User: The target is a glutaredoxin family protein from an unclassified Pseudoalteromonas.

Target sequence: MSNLESSLRVELFYKEYCPFCKMVVKYINHQELNVELRETSLVSEYNEELVKEGGKKQVPCLKIIQAGNKTKWLYESMDIITYLKKHAAKLKLVE

Starting nanobody, numbered sequentially along its chain: EVQLVESGGGLVQAGGSLRLSCVASGITYPLEMMAWYRQPPGNERDWVATIFGGYLKYADSVKGRFTVSRDNAKNTLYLQMNSLEPEDTATYYCWDMDNDIWGQGTLVTVSS

A model of the two together, with the target as the first chain:
Amino acid sequence: MSNLESSLRVELFYKEYCPFCKMVVKYINHQELNVELRETSLVSEYNEELVKEGGKKQVPCLKIIQAGNKTKWLYESMDIITYLKKHAAKLKLVE
Amino acid sequence: EVQLVESGGGLVQAGGSLRLSCVASGITYPLEMMAWYRQPPGNERDWVATIFGGYLKYADSVKGRFTVSRDNAKNTLYLQMNSLEPEDTATYYCWDMDNDIWGQGTLVTVSS
């Protein structure tokens, strides 16, 4: 079961017309996961954060924010989906 | 009941080729998002390749050697594996990402 002292928040940096971004978004919606969506072509600040803090301009990218404000940046659509599937229980939308 | 059944695995010499099939049966669903994974002995399942609509993506370790294709009329996903190496030895699984359904796997053993 989840660690009650742990928190997991994830944000997906994506572009709406990017095919593999669409794939990740579709997966998120089908699995009803609580993932914050950050469209980088519409909001320049998201693109700036992605490049500066994540290290690459590439999308899709998942920003993983853990307890203690520890941040990981995960690129590549299938790595992202693998991560989301593994952590789905912590990420399900709460009723 | 939706099922995925992989086939085509076997023993092959290094440098050889195999074609794996993944046949979907049971129920109508979008075959839009599908992937191949493999699990080497004693290791976790690793991503190999994905098809999403008409778009293809491959893991770096298999680019240029493996090819995914699909026959929607037969509800079948294929993995053509060329220039096989011992490191490709694994149980190969197909995954229907829309429905979160996996096949049972097919064993590929590549001997040197």

The structures and binding effects discussed here are computed, and however plausible, none has been measured.

Does D98P, in the binder's CDR3, weaken or strengthen binding?

Reply: It strengthens predicted binding. D98 forms a salt bridge with target K26, whereas proline rests against target H30 and makes a backbone hydrogen bond to target Q31. Binder M97 also loses contact with target M23. The new contacts, perhaps helped by proline stiffening the loop, seem to outweigh the losses. This mutant becomes the parent, the design on which further mutations are made.

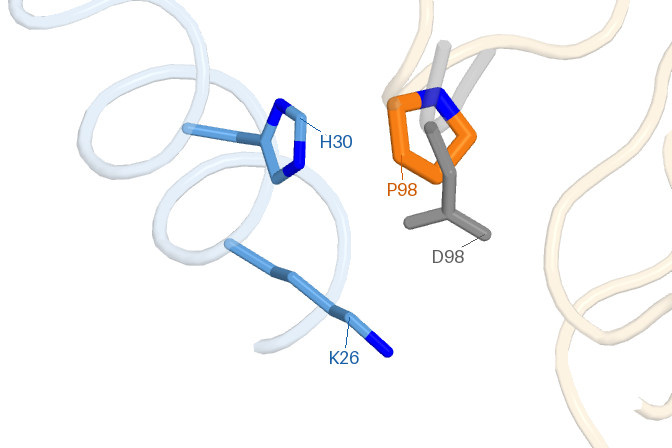
D98P beside target K26 and H30, with the old side chain gray, the new one orange and target residues blue. Dashes in these pictures mark polar contacts in a single prediction; only those that persist from model to model count as bonds in the text.

User: Is the CDR3 mutant W95Y better, worse or the same as the parent?

Reply: Far worse, by prediction. The binder's W95 lies against target Y27, I81 and the stalk of K85. The tyrosine cannot be placed reliably, so its contacts are unknown, though a smaller, more polar ring may cover that surface poorly. W95 stays.

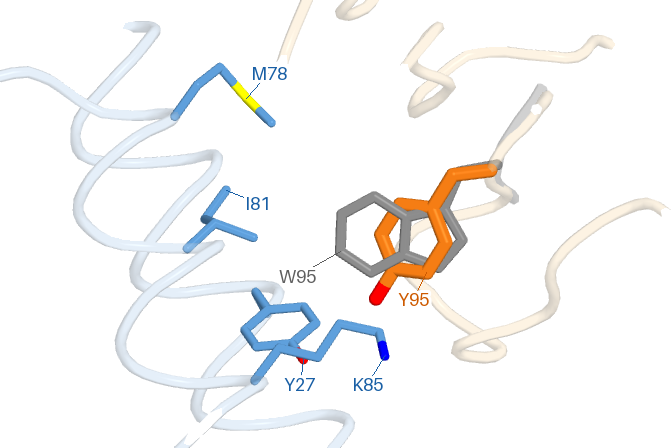
W95Y with target Y27, M78, I81 and K85.

User: Does L56M, in CDR2, do anything to binding?

Reply: Yes, it is predicted to strengthen it. Leucine and methionine both only graze target F20, and the binder's framework residue Y37 loses its hydrogen bond to target T82, so the contacts don't explain the gain. The parent now carries D98P and L56M.

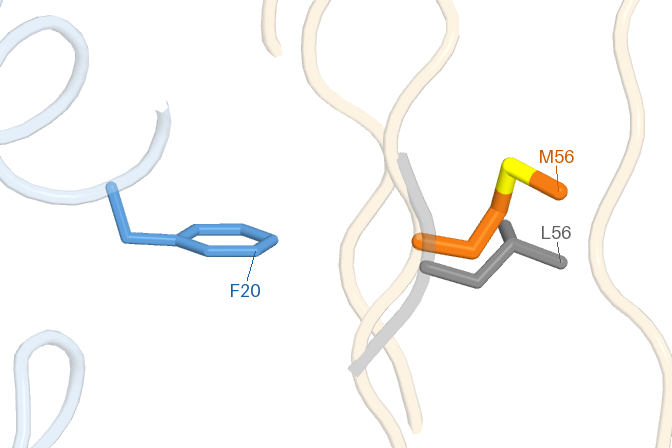
L56M next to target F20.

User: On this parent, does W95Y weaken or strengthen binding?

Reply: It again weakens predicted binding greatly. Tyrosine keeps target K85 but loses Y27 and I81. Binder M33 also parts from target Y27, and binder T50 from target M23, while binder F52 picks up target K26. Tryptophan's broad double ring appears necessary to span this patch, and it is retained.

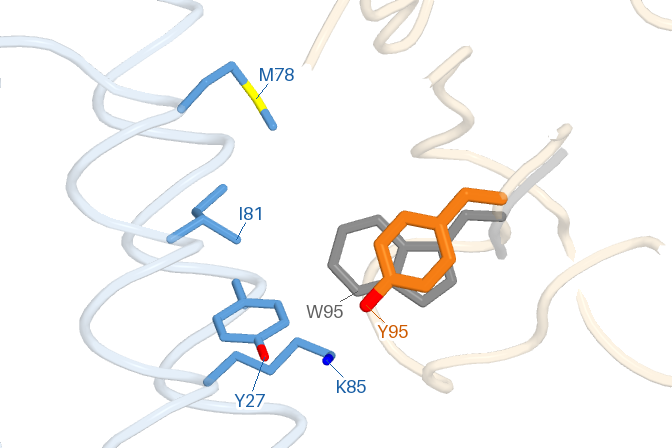
W95Y with target Y27, M78, I81 and K85.

User: How does N99L, in CDR3, compare with the parent?

Reply: About the same in the predictions. Neither asparagine nor leucine holds a lasting contact with the target, so the added hydrophobic surface probably has nothing to bury against. Binder F52 gains contact with target K26, and binder M97 a backbone hydrogen bond to target Q31, without a net benefit. The parent keeps N99.

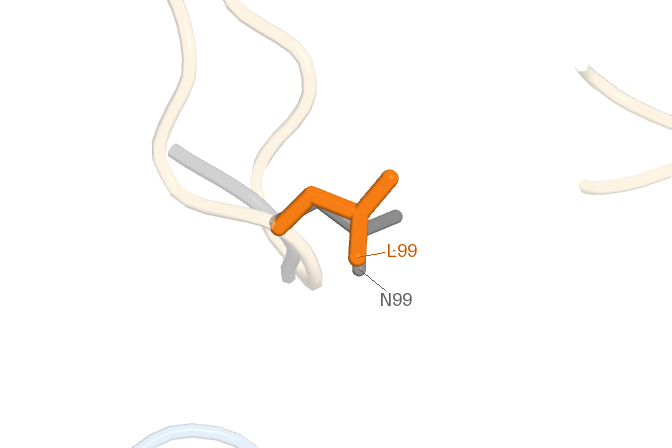
N99L, with no target residue near enough to be drawn.

User: Does M56I have any effect on binding?

Reply: Yes, it weakens predicted binding. Isoleucine brushes target F20 just as lightly as methionine does, leaving no clear explanation in the contacts. Both branched side chains fare worse than methionine at this CDR2 position, which may reflect a preference for a flexible, unbranched one. M56 remains.

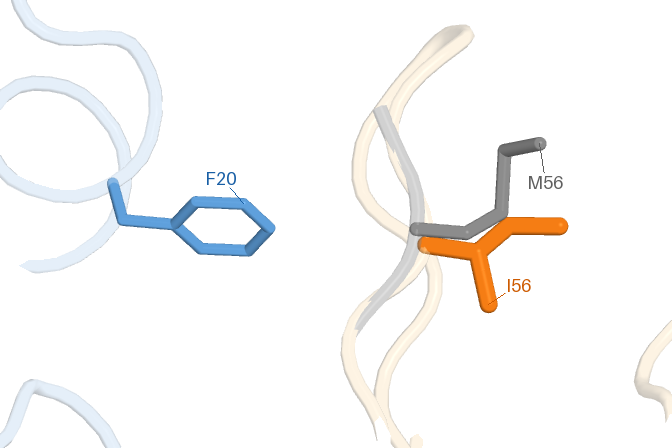
M56I next to target F20.

User: Does T50A, in CDR2, weaken or strengthen binding?

Reply: It strengthens predicted binding by a large margin. Threonine touches target M23 and M78, while alanine touches only M78. In the binder's framework, Y37 regains its hydrogen bond to target T82 and E44 forms a salt bridge with target K86, although D46 comes near the similarly charged target D79.

Removing a branched, partly polar side chain from between the target's methionines may let the framework settle closer. T50A joins D98P and L56M in the parent.

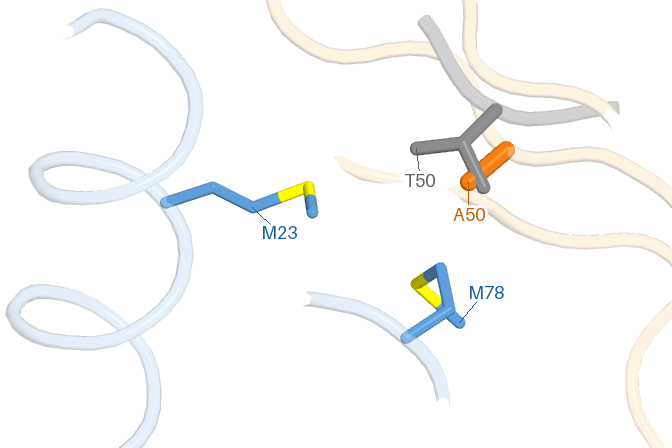
T50A with target M23 and M78.

User: Is the CDR3 mutant M97D better, worse or the same?

Reply: It is computed to be far worse. Methionine nestles against target M78 and I81. Aspartate leaves them for target Y27 and H30, hydrogen bonding to H30, and binder M33 loses target K26 and Y27. A short, charged side chain suits a hydrophobic patch poorly, and the hydrogen bond apparently cannot compensate. M97 is kept.

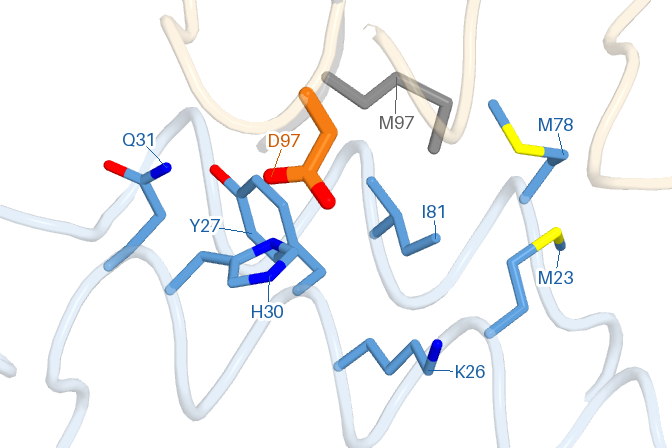
M97D among target M23, Y27, H30, M78 and I81.

User: Does F52G, in CDR2, change binding at all?

Reply: Yes, predicted binding falls sharply. The phenylalanine ring covers target P19, K22 and M23, whereas glycine has no side chain and makes no stable contact. Binder M97 gains target M23, but binder M33 loses target Y27. Uncovering the surface beneath the ring is the likely cost, and F52 stays.

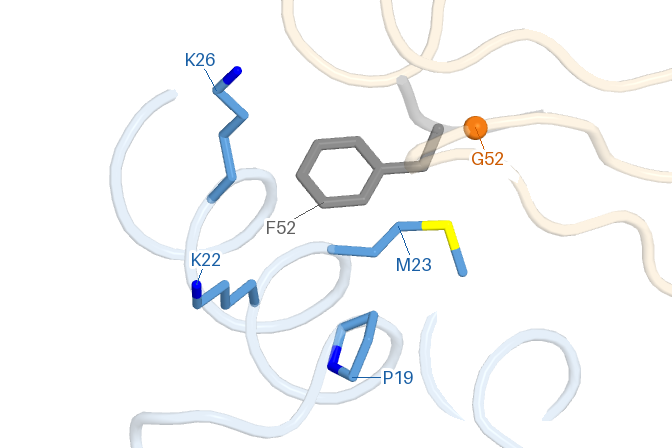
F52G with target P19, K22, M23 and K26.

User: Does Y55A, also in CDR2, weaken or strengthen binding?

Reply: It weakens it greatly in the predictions. Tyrosine lies against target P19 and F20, and alanine reaches only F20. Binder F52 trades target K22 for F20, binder M33 loses target Y27, and binder K57 no longer rests against target E76. These shifts suggest that the ring helps position the binder as well as covering the proline. The parent keeps Y55.

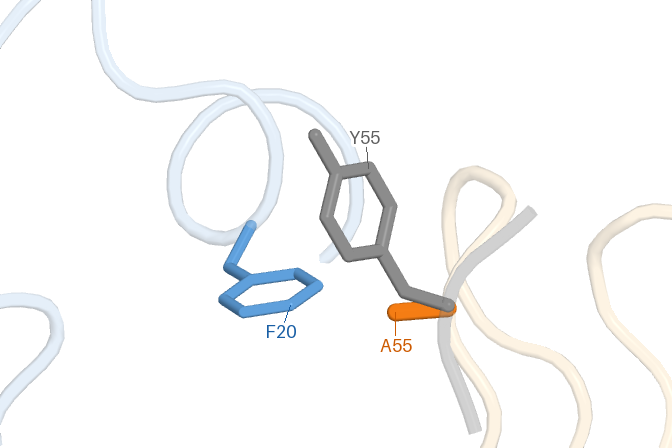
Y55A near target F20, with the old binder superimposed on the new pose.

User: Is Y55W better, worse or the same as the parent?

Reply: The same, as far as the predictions go. Tryptophan contacts target P19 and F20 just as tyrosine does. Taken with the alanine result, this suggests the position needs a ring large enough to reach both, with no reward for extra size. The mutation is not carried forward.

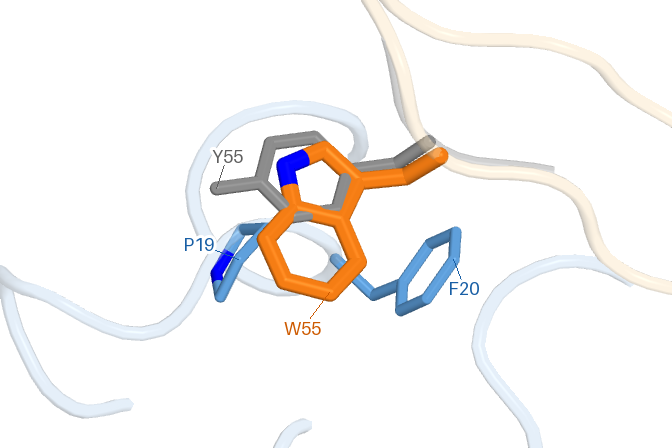
Y55W with target P19 and F20.

User: Does D100T, in CDR3, do anything to binding?

Reply: Yes, it is expected to weaken it. Aspartate sits against target K85 and forms a salt bridge with it. Threonine, being uncharged, cannot make that bridge and touches target Q31 instead, which seems a poorer exchange. D100 remains.

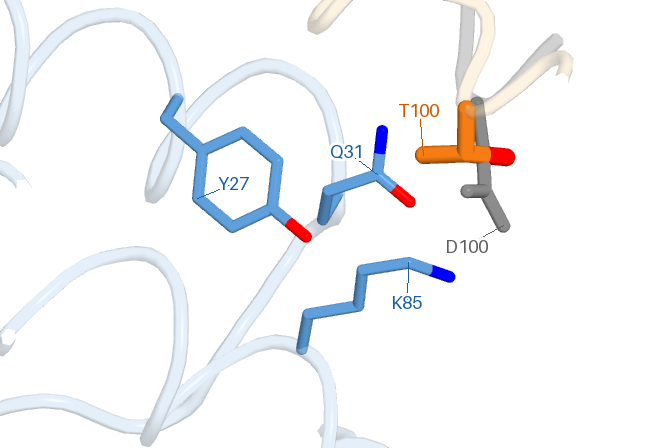
D100T with target Y27, Q31 and K85.

User: Does M33F, in CDR1, weaken or strengthen binding?

Reply: It weakens predicted binding severely. Methionine fits along target M23, K26 and Y27, while phenylalanine only skims K26. CDR3 is disturbed too: binder M97 leaves target M78 and I81 for Y27, binder P98 loses target H30, and binder D100 gains target Q31. The rigid ring probably cannot fit where the flexible chain does. M33 stays.

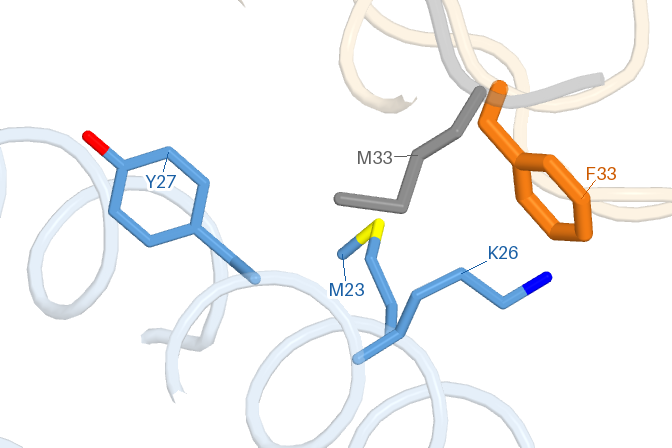
M33F with target M23, K26 and Y27.

User: And is M33I better, worse or the same as the parent?

Reply: Worse by prediction, though less so than phenylalanine. Isoleucine holds target M23 and K26 but misses Y27, which binder M97 now touches. Since both replacements are hydrophobic, methionine's advantage probably lies in its slender shape and reach. The parent is unchanged.

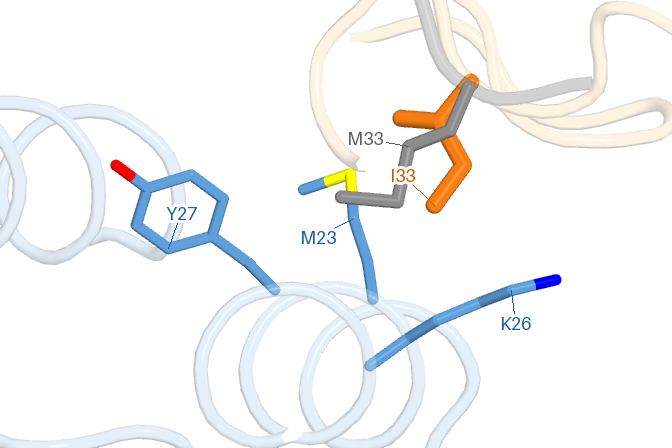
M33I with target M23, K26 and Y27.

User: Does F52Y make any difference to binding?

Reply: Not really, it is predicted to be neutral. Tyrosine covers target P19, K22 and M23 as phenylalanine does. The ring appears to do the work, and the added hydroxyl brings no evident gain or penalty. F52 is retained.

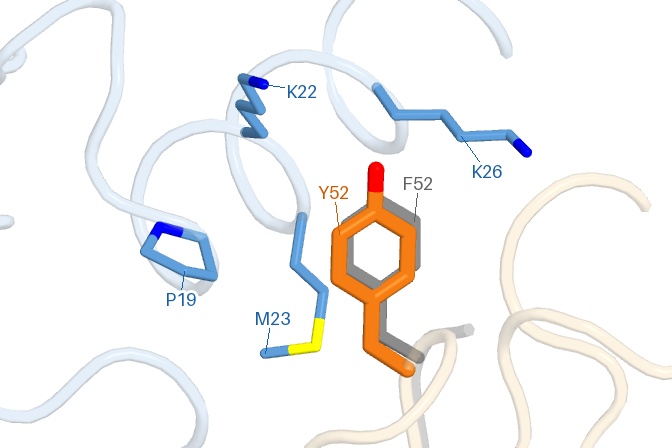
F52Y with target P19, K22, M23 and K26.

User: Does F52L weaken or strengthen binding?

Reply: It weakens computed binding. Leucine keeps target M23 but exchanges P19 and K22 for F20 and M78, while binder M97 gains target Y27. Hydrophobic contact alone seems insufficient here, perhaps because a flat ring lies better over the proline and the lysine stalk. The parent keeps its phenylalanine.

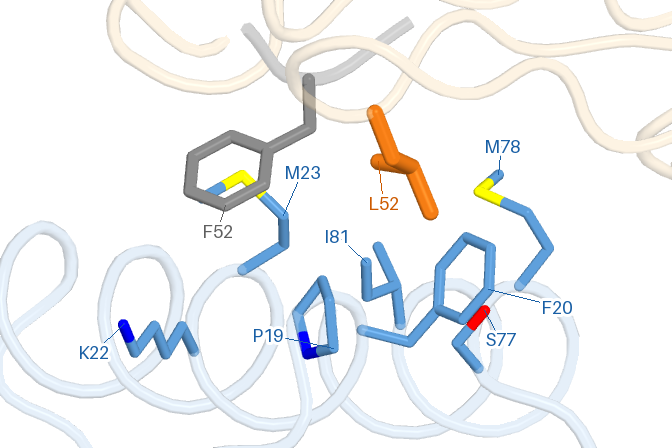
F52L among target P19, F20, K22, M23 and M78.

User: Is F52I better, worse or the same as the parent?

Reply: Far worse, according to the predictions. Isoleucine touches target F20 and M23, and binder K57 stops resting against target E76. Like glycine and leucine, isoleucine leaves target P19 and K22 uncovered. Branching close to the backbone may explain why it fares worse than leucine. F52 stays.

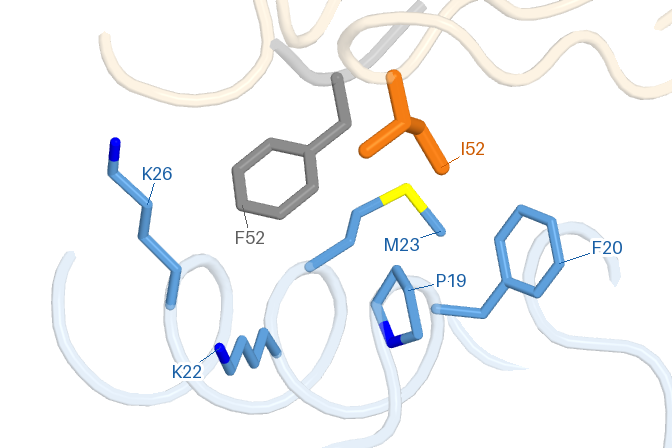
F52I among target P19, F20, K22 and M23.

User: Does D100Y affect binding?

Reply: Yes, it lowers predicted binding. Tyrosine stays in contact with target K85 and adds target Q31, but the salt bridge is gone. Both neutral replacements fall short of aspartate, which points to negative charge as this position's main contribution. D100 is kept.

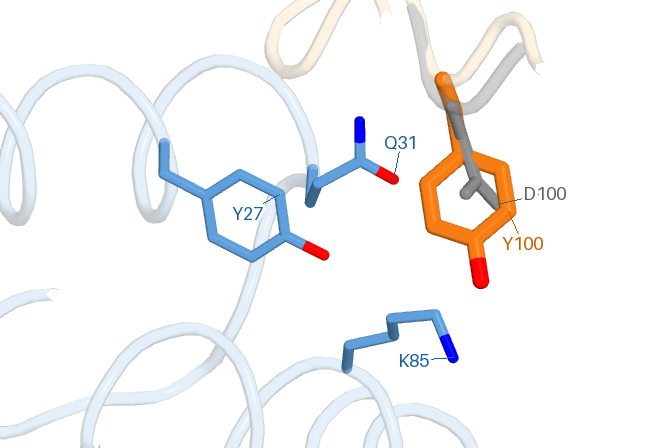
D100Y with target Y27, Q31 and K85.

User: Does K57Q, in CDR2, weaken or strengthen binding?

Reply: It is predicted to weaken it. Lysine lies along target F20 and E76, forming a salt bridge with E76. Glutamine keeps F20, touches target M78 and hydrogen bonds to target S77, but loses E76. The neutral contacts apparently do not make up for the charge pair, so K57 stays.

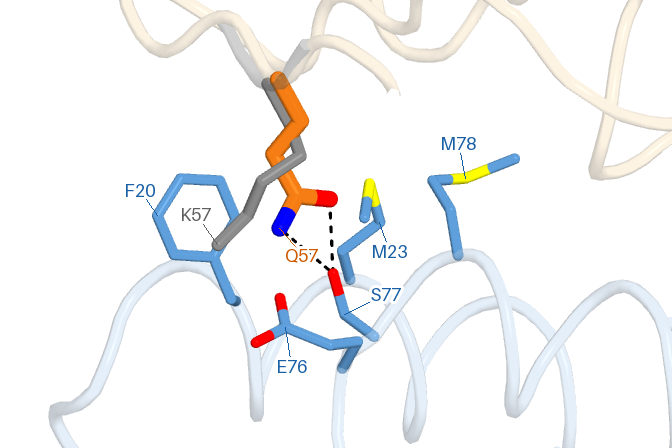
K57Q among target F20, E76, S77 and M78.

User: Which design comes out best overall?

Reply: The one carrying T50A, L56M and D98P. Its predicted binding is far better than that of the starting nanobody, and its interface is modelled with confidence.

Final sequence: EVQLVESGGGLVQAGGSLRLSCVASGITYPLEMMAWYRQPPGNERDWVAAIFGGYMKYADSVKGRFTVSRDNAKNTLYLQMNSLEPEDTATYYCWDMPNDIWGQGTLVTVSS

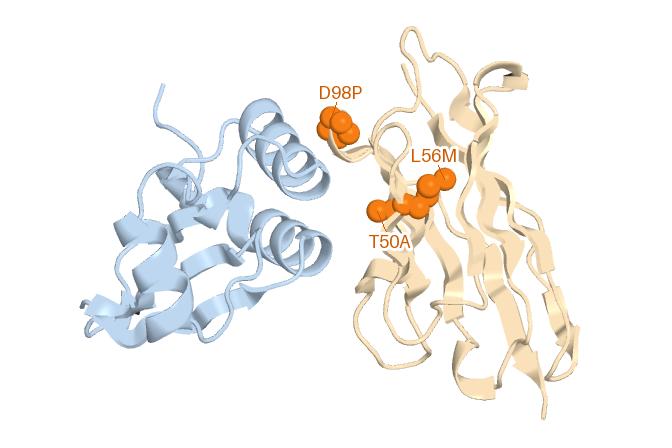
The whole final complex, with the target pale blue, the binder pale orange and the side chains that differ from the start as orange spheres.

User: What does this target want from a binder?

Reply: The predictions favor close-fitting hydrophobic cover for its helices, supported by complementary charges. Binder positions 52 and 55 do best with aromatic rings, over target P19, K22 and M23 and over P19 and F20 respectively. Binder 95 favors tryptophan across target Y27, I81 and K85. Methionine suits binder 33, along target M23, K26 and Y27, and binder 97, against target M78 and I81.

Small alanine is preferred at binder 50, beside target M78, and proline at binder 98, by target H30 and Q31. Methionine is favored at binder 56 for reasons that remain unclear. Binder K57 and D100 supply the opposite charges for target E76 and K85. In the model, framework residues Y37, E44, W47 and W102 extend the interface, though no mutation tests them.

The predictions argue against removing the rings at binder 52 and 55, shrinking the ring at 95, placing a rigid or branched side chain at 33, putting an acid at 97, or neutralizing 57 or 100.